# Fitting a nanobody to a cyanobacterial antitoxin

The surface of interest is the C-terminal helix and short tail of the antitoxin component of a toxin-antitoxin system from Cyanophyceae. It presents a mix of charged, aromatic and aliphatic side chains to the binder, a nanobody. Nothing here has been tested at the bench: structures and binding effects alike are computed.

Target sequence: MANKKYQSIKEIAQRFDLDKTDVKHLFGISESTQFRYEKQNPILKDAVVDRLERFNRITKLALELFEDEVETKRWLSTPKTALSGETPLMALATDAGAKKVEAMLYRAEYGMFG

Starting nanobody: QWQLVESGGGLVQAGGSLRLSCTASGFLSDIEIVGWYRQTAGNEREWVAFIVNTGVTDYADSVEGRFTISRDNAKNTVYLQMNSLKPEDTAVYYCAAANSGRRRREREAYWGQGTPVTVSS

Predicted complex (target, then binder):
């Protein structure tokens, strides 16, 4: 595993406008722990790094599909019926949700074959 | 350079099953996505299913629950298991693959020649 520090979470939170509740949901870091990590910038535990890598893989795929960061963030932040009203961004908190978001992205791209 | 060859099509009674195969020749280490399409005379090609190299799959509503796509990496083959076939599934079935590339819009897609499937009443 790469030596990822909490700074990586802060950068994602700023990029995608994530509040402390979102960070807790996505990465499993309590708000009190986030407060301490803001000061200490520690090396992240492996489980958090795994969640971060999943988040980054799917958001990178979305960016490559849309080729426009504003449109990508809008799509990721818009609730979807296919996700029972959850946003694609929040669905990345679980492996099942991430797989579903990935399928949605490829389905949009796949129509471009023909 | 690689080519796709479909097989497994034929004539089957409604309610029956067929398994289509899409075998790639040549070098395939970077195939990102493989999909199945079908086409009836005078109509546009219709997407059926895809499988991504990560294992993610999805299906058109008309076939979900009846068709299953899978991949055997050792054989460079993608399968479409078609169960509970209906006369409206009658079509020429094509597989298509796309390799990884810089941009998804600029990726080259490769198509097979097609395998006809006829489902009789």
């Amino acid at each position: 595993m790469a030596n990822k520090k909490y700074q990586s979470i802060k950068e994602i939170a700023q990029r995608f406008d994530l509040d402390k509740t979102d960070v807790k949901h996505l990465f499993g870091i309590s708000e009190s722990t986030q407060f301490r990590y803001e000061k200490q910038n520690p090396i992240l535990k492996d489980a958090v790094v795994d969640r971060l890598e999943r988040f980054n893989r799917i958001t990178k795929l979305a960016l490559e599909l849309f080729e426009d960061e504003v449109e990508t963030k809008r799509w990721l932040s818009t609730p979807k019926t296919a996700l029972s009203g959850e946003t694609p961004l929040m669905a990345l908190a679980t492996d099942a949700g991430a797989k579903k978001v990935e399928a949605m992205l490829y389905r949009a791209e796949y129509g471009m074959f023909g | 350079q690689w080519q796709l060859v479909e097989s497994g099509g034929g004539l089957v009674q409604a309610g029956g099953s067929l398994r289509l195969s899409c075998t790639a020749s040549g070098f395939l280490s970077d195939i990102e996505i493989v999909g199945w399409y079908r086409q009836t005379a005078g109509n546009e090609r219709e997407w059926v299913a895809f499988i991504v190299n990560t294992g993610v799959t999805d299906y058109a509503d008309s076939v979900e629950g009846r068709f299953t796509i899978s991949r055997d990496n050792a054989k460079n083959t993608v399968y479409l298991q078609m169960n509970s076939l209906k006369p409206e599934d009658t079509a020429v079935y094509y597989c298509a693959a796309a390799n990884s590339g810089r941009r998804r819009r600029e990726r080259e897609a490769y198509w097979g020649q097609g395998t006809p499937v006829t489902v009789s009443s």

Numbering runs sequentially along each chain, without an antibody scheme. Each variant is built on the current lead, the best design so far, and compared with it.

## 1. V52I

Replacing the binder's Val52 with isoleucine in CDR2 gives a predicted loss. Neither design can be placed reliably on the target, so contacts cannot explain the cost of the extra carbon. The starting design remains the current lead.

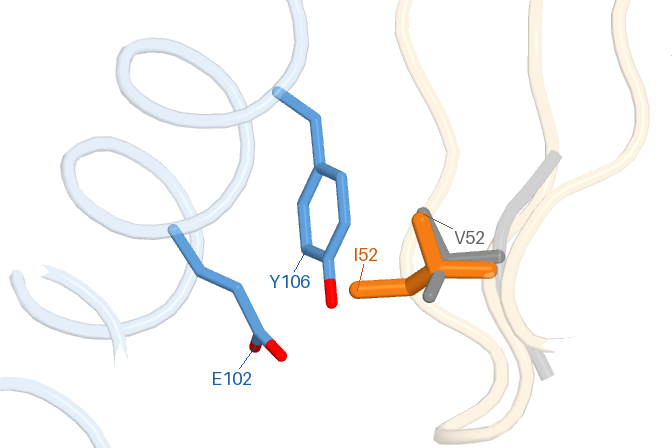
V52I, with the old side chain in gray, the new one in orange, and target Glu102 and Tyr106 in blue. Only one of the repeated predictions is pictured each time, with dashes for its possible hydrogen bonds; the text goes by what most predictions agree on, which may be fewer bonds.

## 2. S100K

The CDR3 mutation S100K brings a predicted gain and becomes the current lead. The nanobody now has a credible position on the target. Yet its new Lys100 makes no consistent contact there, so the benefit may be indirect.

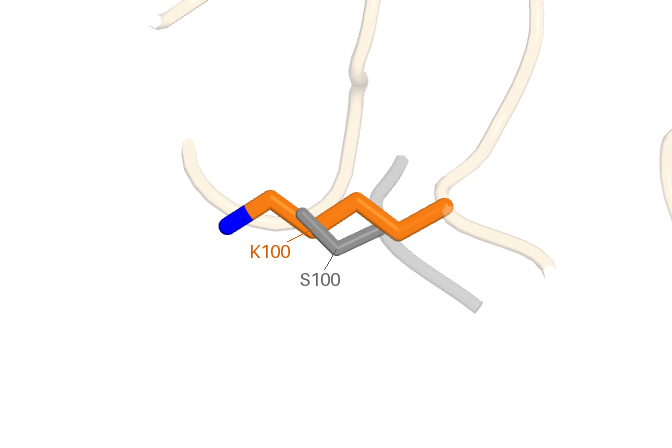
S100K, with no target residue near enough to draw.

## 3. E106G

E106G, also in CDR3, leaves predicted binding about the same and is set aside. Neither glutamate nor glycine steadily touches the target. Elsewhere, binder Arg104 loses its packing and salt bridge with target Glu109, and binder Arg107 loses a hydrogen bond to the backbone of target Glu64, apparently at little net cost.

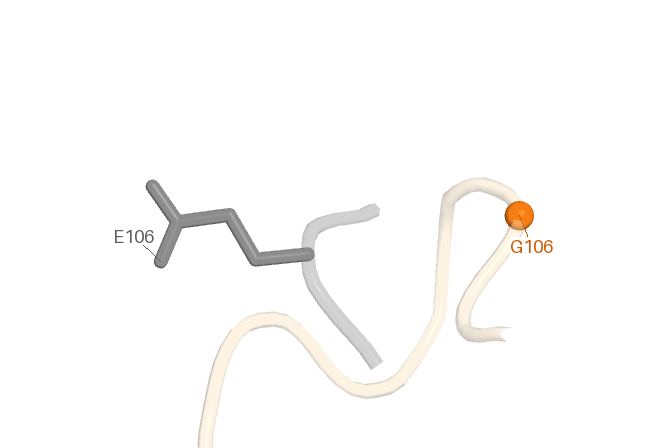
E106G, with the old binder laid onto the new pose and no target residue within drawing range.

## 4. V34D

A large predicted loss follows V34D in CDR1. Binder Val34 only grazes target Phe113, but with aspartate the complex has no dependable arrangement. The valine may support the nanobody's own fold, where a buried charge would be costly.

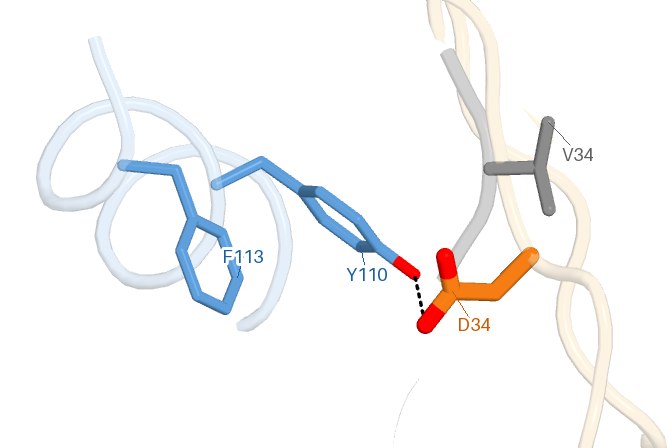
V34D beside target Tyr110 and Phe113.

## 5. I33N

Next door, I33N produces a large predicted loss. Binder Ile33 lies against target Tyr106, Tyr110 and Phe113, whereas asparagine leaves the docking uncertain. A polar amide is probably a poor substitute for a hydrocarbon among these aromatic rings.

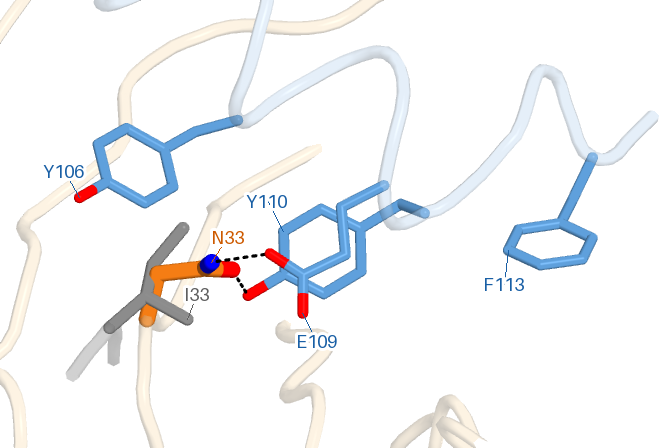
I33N with target Tyr106, Glu109, Tyr110 and Phe113.

## 6. F50M

F50M in CDR2 is predicted to be roughly neutral. Binder Phe50 rests against target Ala103, Tyr106 and Arg107, and methionine keeps all but Tyr106. Binder Asp58 gains a salt bridge to target Lys100, while binder Glu32 loses its hydrogen bond to target Tyr110. These changes may offset each other, and Phe50 stays.

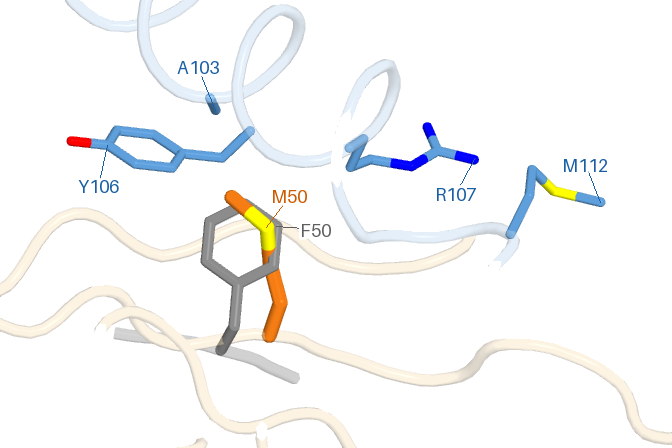
F50M among target Ala103, Tyr106, Arg107 and Met112.

## 7. E108F

With E108F in CDR3 comes a large predicted gain, making this variant the current lead. Binder Glu108 has no stable partner on the target, but phenylalanine packs against target Tyr110 and Met112, plausibly shielding hydrophobic surface from water.

The nanobody also shifts. Its Val56 reaches target Lys99, its Tyr59 backbone hydrogen-bonds to target Arg107, and its Asp61 forms a backbone-to-backbone hydrogen bond with target Gly114. In exchange, it gives up the hydrogen bond from Glu32 to target Tyr110, and the packing of its Tyr37 on target Phe113 and its Phe50 on target Arg107. The gain may therefore reflect the rearrangement as well as the new ring.

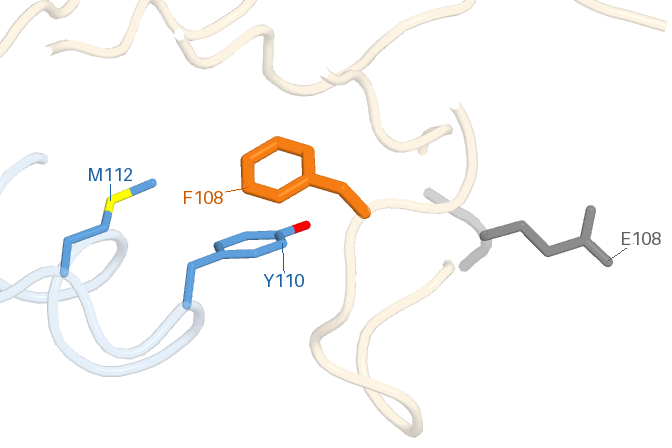
E108F near target Tyr110 and Met112, with the old binder overlaid on the new pose.

## 8. V52Y

V52Y incurs a large predicted loss. Binder Val52 sits against target Tyr106, and with tyrosine in its place no convincing complex emerges. Since isoleucine also fares worse in an earlier background, this position may have little room for anything larger than valine.

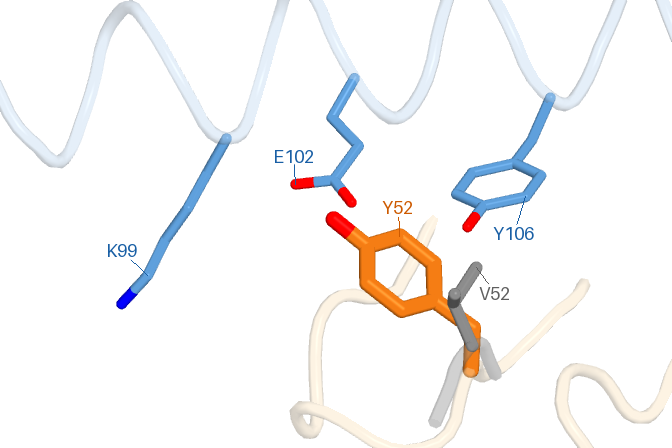
V52Y with target Lys99, Glu102 and Tyr106.

## 9. F50Y

F50Y adds a hydroxyl group, and the predicted loss is large. In the current lead, binder Phe50 contacts target Ala103, Tyr106 and Met112; with tyrosine, the placement becomes unreliable. Given the earlier tolerance of methionine, the site seems to prefer nonpolar side chains and may offer a hydroxyl neither space nor a partner.

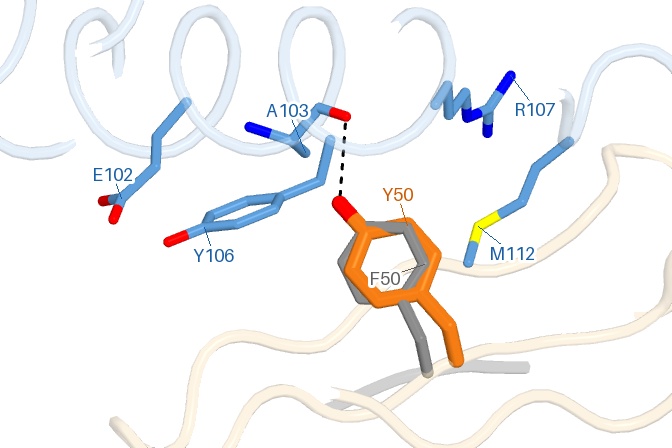
F50Y amid target Glu102, Ala103, Tyr106, Arg107 and Met112.

## 10. R103K

The prediction hardly moves with R103K in CDR3, so arginine is retained. Binder Arg103 brushes target Leu65 and Glu109, and lysine just reaches target Glu67. Exchanging one positive side chain for another probably matters little at so loose a contact.

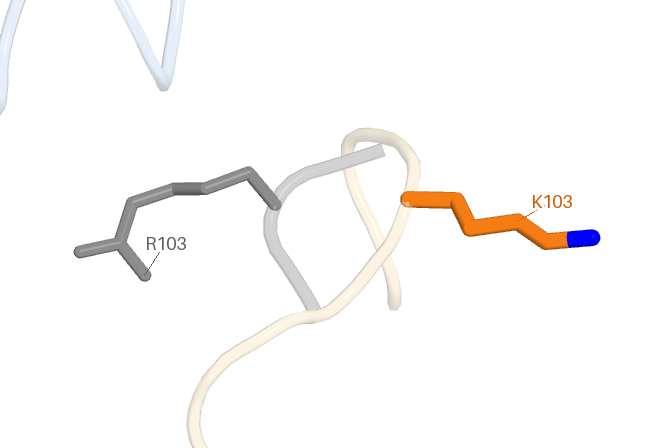
R103K, with the old binder superimposed on the new pose and no target residue close enough to show.

## 11. D58M

In CDR2, D58M leads to a large predicted loss. Binder Asp58 packs against target Ala103 and forms a salt bridge with target Arg107. Methionine cannot supply that charge pairing, which may be why the variant lacks a well-defined binding position.

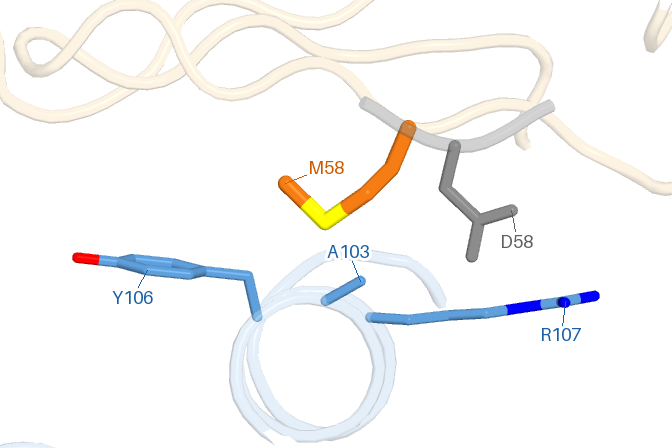
D58M beside target Ala103, Tyr106 and Arg107.

## 12. E106G

Made again in the current lead, E106G now yields a predicted gain and is carried forward. In the shifted complex, binder Glu106 presses against target Glu109, bringing negative charges together. Glycine only skims target Glu109 and Tyr110, and likely relieves the repulsion. This fits the neutral result in variant 3, where the glutamate has no such contact to relieve.

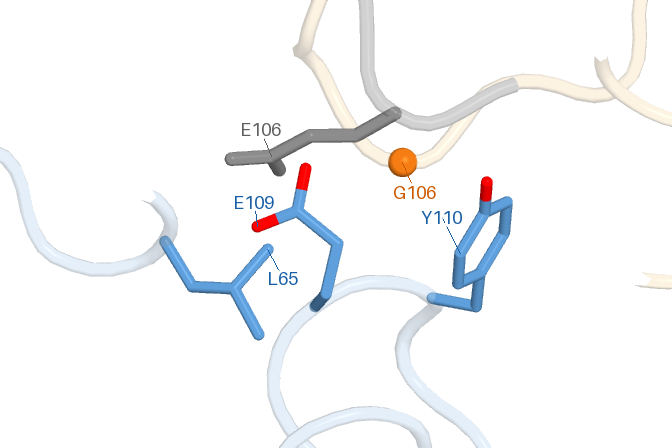
E106G with target Leu65, Glu109 and Tyr110.

## 13. D58W

D58W registers a large predicted loss. Tryptophan lies against target Lys100, Ala103 and Arg107, but the aspartate's salt bridge is gone. Target Arg107 gains contact with binder Phe50 while losing both its packing with binder Trp47 and its hydrogen bond to the binder's Tyr59 backbone. Together with D58M, this suggests that hydrophobic bulk cannot replace a small, negative side chain here.

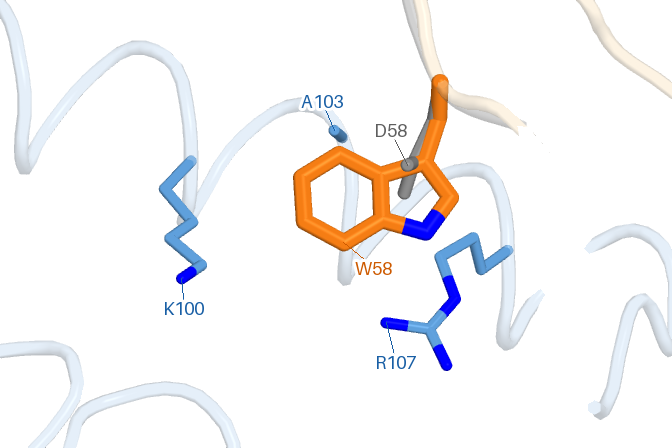
D58W alongside target Lys100, Ala103 and Arg107.

## 14. R102F

Neither a clear gain nor a clear loss is predicted for R102F in CDR3, and it is not adopted. Binder Arg102 forms a salt bridge with target Glu67, whereas phenylalanine finds no lasting contact. That bridge seems dispensable, perhaps because surrounding water weakens it.

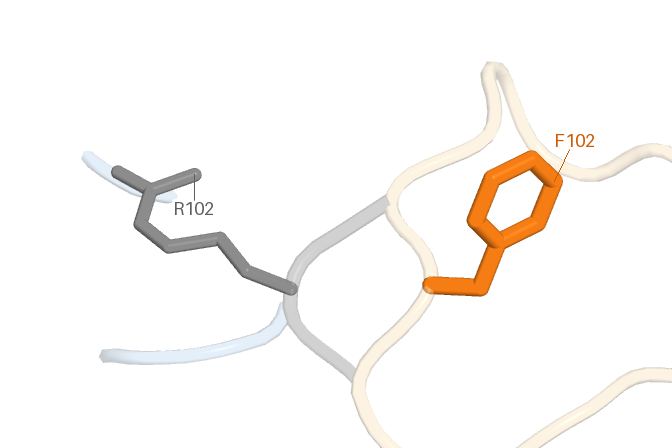
R102F, with the old binder aligned to the new pose and no target residue near enough to appear.

## 15. F108Y

The mutation F108Y results in a large predicted loss. Tyrosine keeps the contact with target Tyr110 but loses target Met112. Binder Phe50 also leaves Met112, gaining target Arg107, while binder Val56 parts from target Lys99 and binder Asp61 loses its backbone hydrogen bond with target Gly114.

A new hydrogen bond from binder Tyr37 to the target's Tyr110 backbone, and packing of binder Trp47 on target Gly111, do not compensate. The hydroxyl may fit poorly near the methionine and unsettle the wider interface.

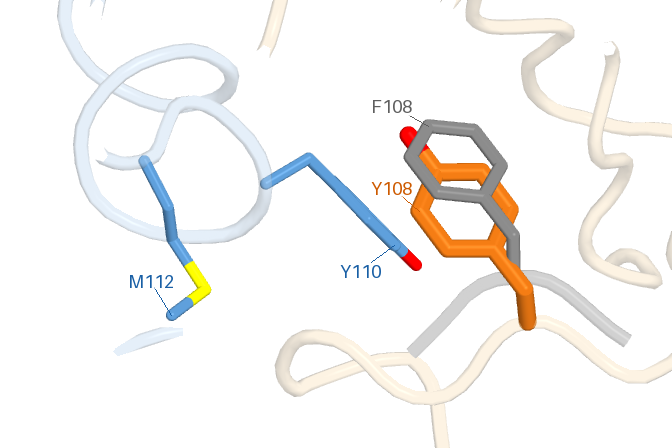
F108Y next to target Tyr110 and Met112.

## 16. V56W

For V56W in CDR2, the outcome is a large predicted loss. Binder Val56 nestles against target Lys99, Glu102 and Ala103, while the tryptophan variant cannot be docked with confidence. The indole ring is probably too bulky this close to the helix.

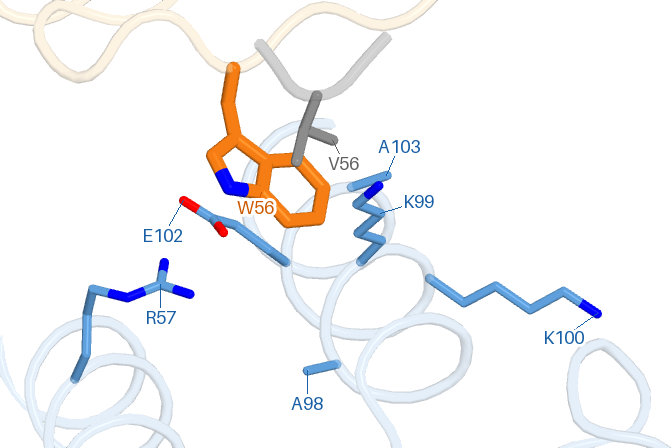
V56W with nearby target residues, including Lys99, Glu102 and Ala103.

## The final design

The best design is variant 12, which carries S100K, E108F and E106G. It shows a large predicted gain over the start and has a confidently modelled interface.

Final sequence: QWQLVESGGGLVQAGGSLRLSCTASGFLSDIEIVGWYRQTAGNEREWVAFIVNTGVTDYADSVEGRFTISRDNAKNTVYLQMNSLKPEDTAVYYCAAANKGRRRRGRFAYWGQGTPVTVSS

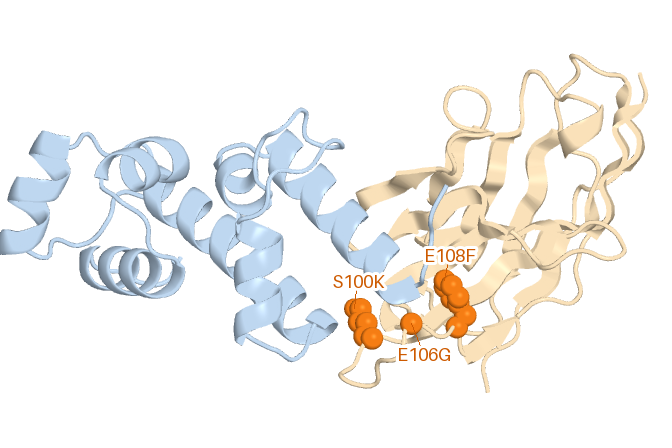
The whole final complex, with the target in pale blue, the binder in pale orange and the side chains that differ from the start as orange spheres.

## What this target wants from a binder

The predictions favor nonpolar side chains over target Ala103, Tyr106, Tyr110 and Met112. On the binder, that means hydrophobic Ile33, phenylalanine at 50 and 108, and compact valines at 52 and 56. Methionine is tolerated at 50, at least before the pose shifts.

Among charged positions, they favor binder Asp58 opposite target Arg107, along with binder Lys100, whose benefit the contacts leave unexplained. Binder position 106 does better as glycine than as an acid facing target Glu109. Binder Glu32, Thr54, Tyr59 and Asp61 add modelled hydrogen bonds, and Trp47 and Ala98 add packing, though no variant mutates them.

The changes to avoid in the binder, by these predictions, are polar replacements at 33 and 34, ring hydroxyls at 50 and 108, extra bulk at 52 and 56, and trading the charge at 58 for hydrophobic surface.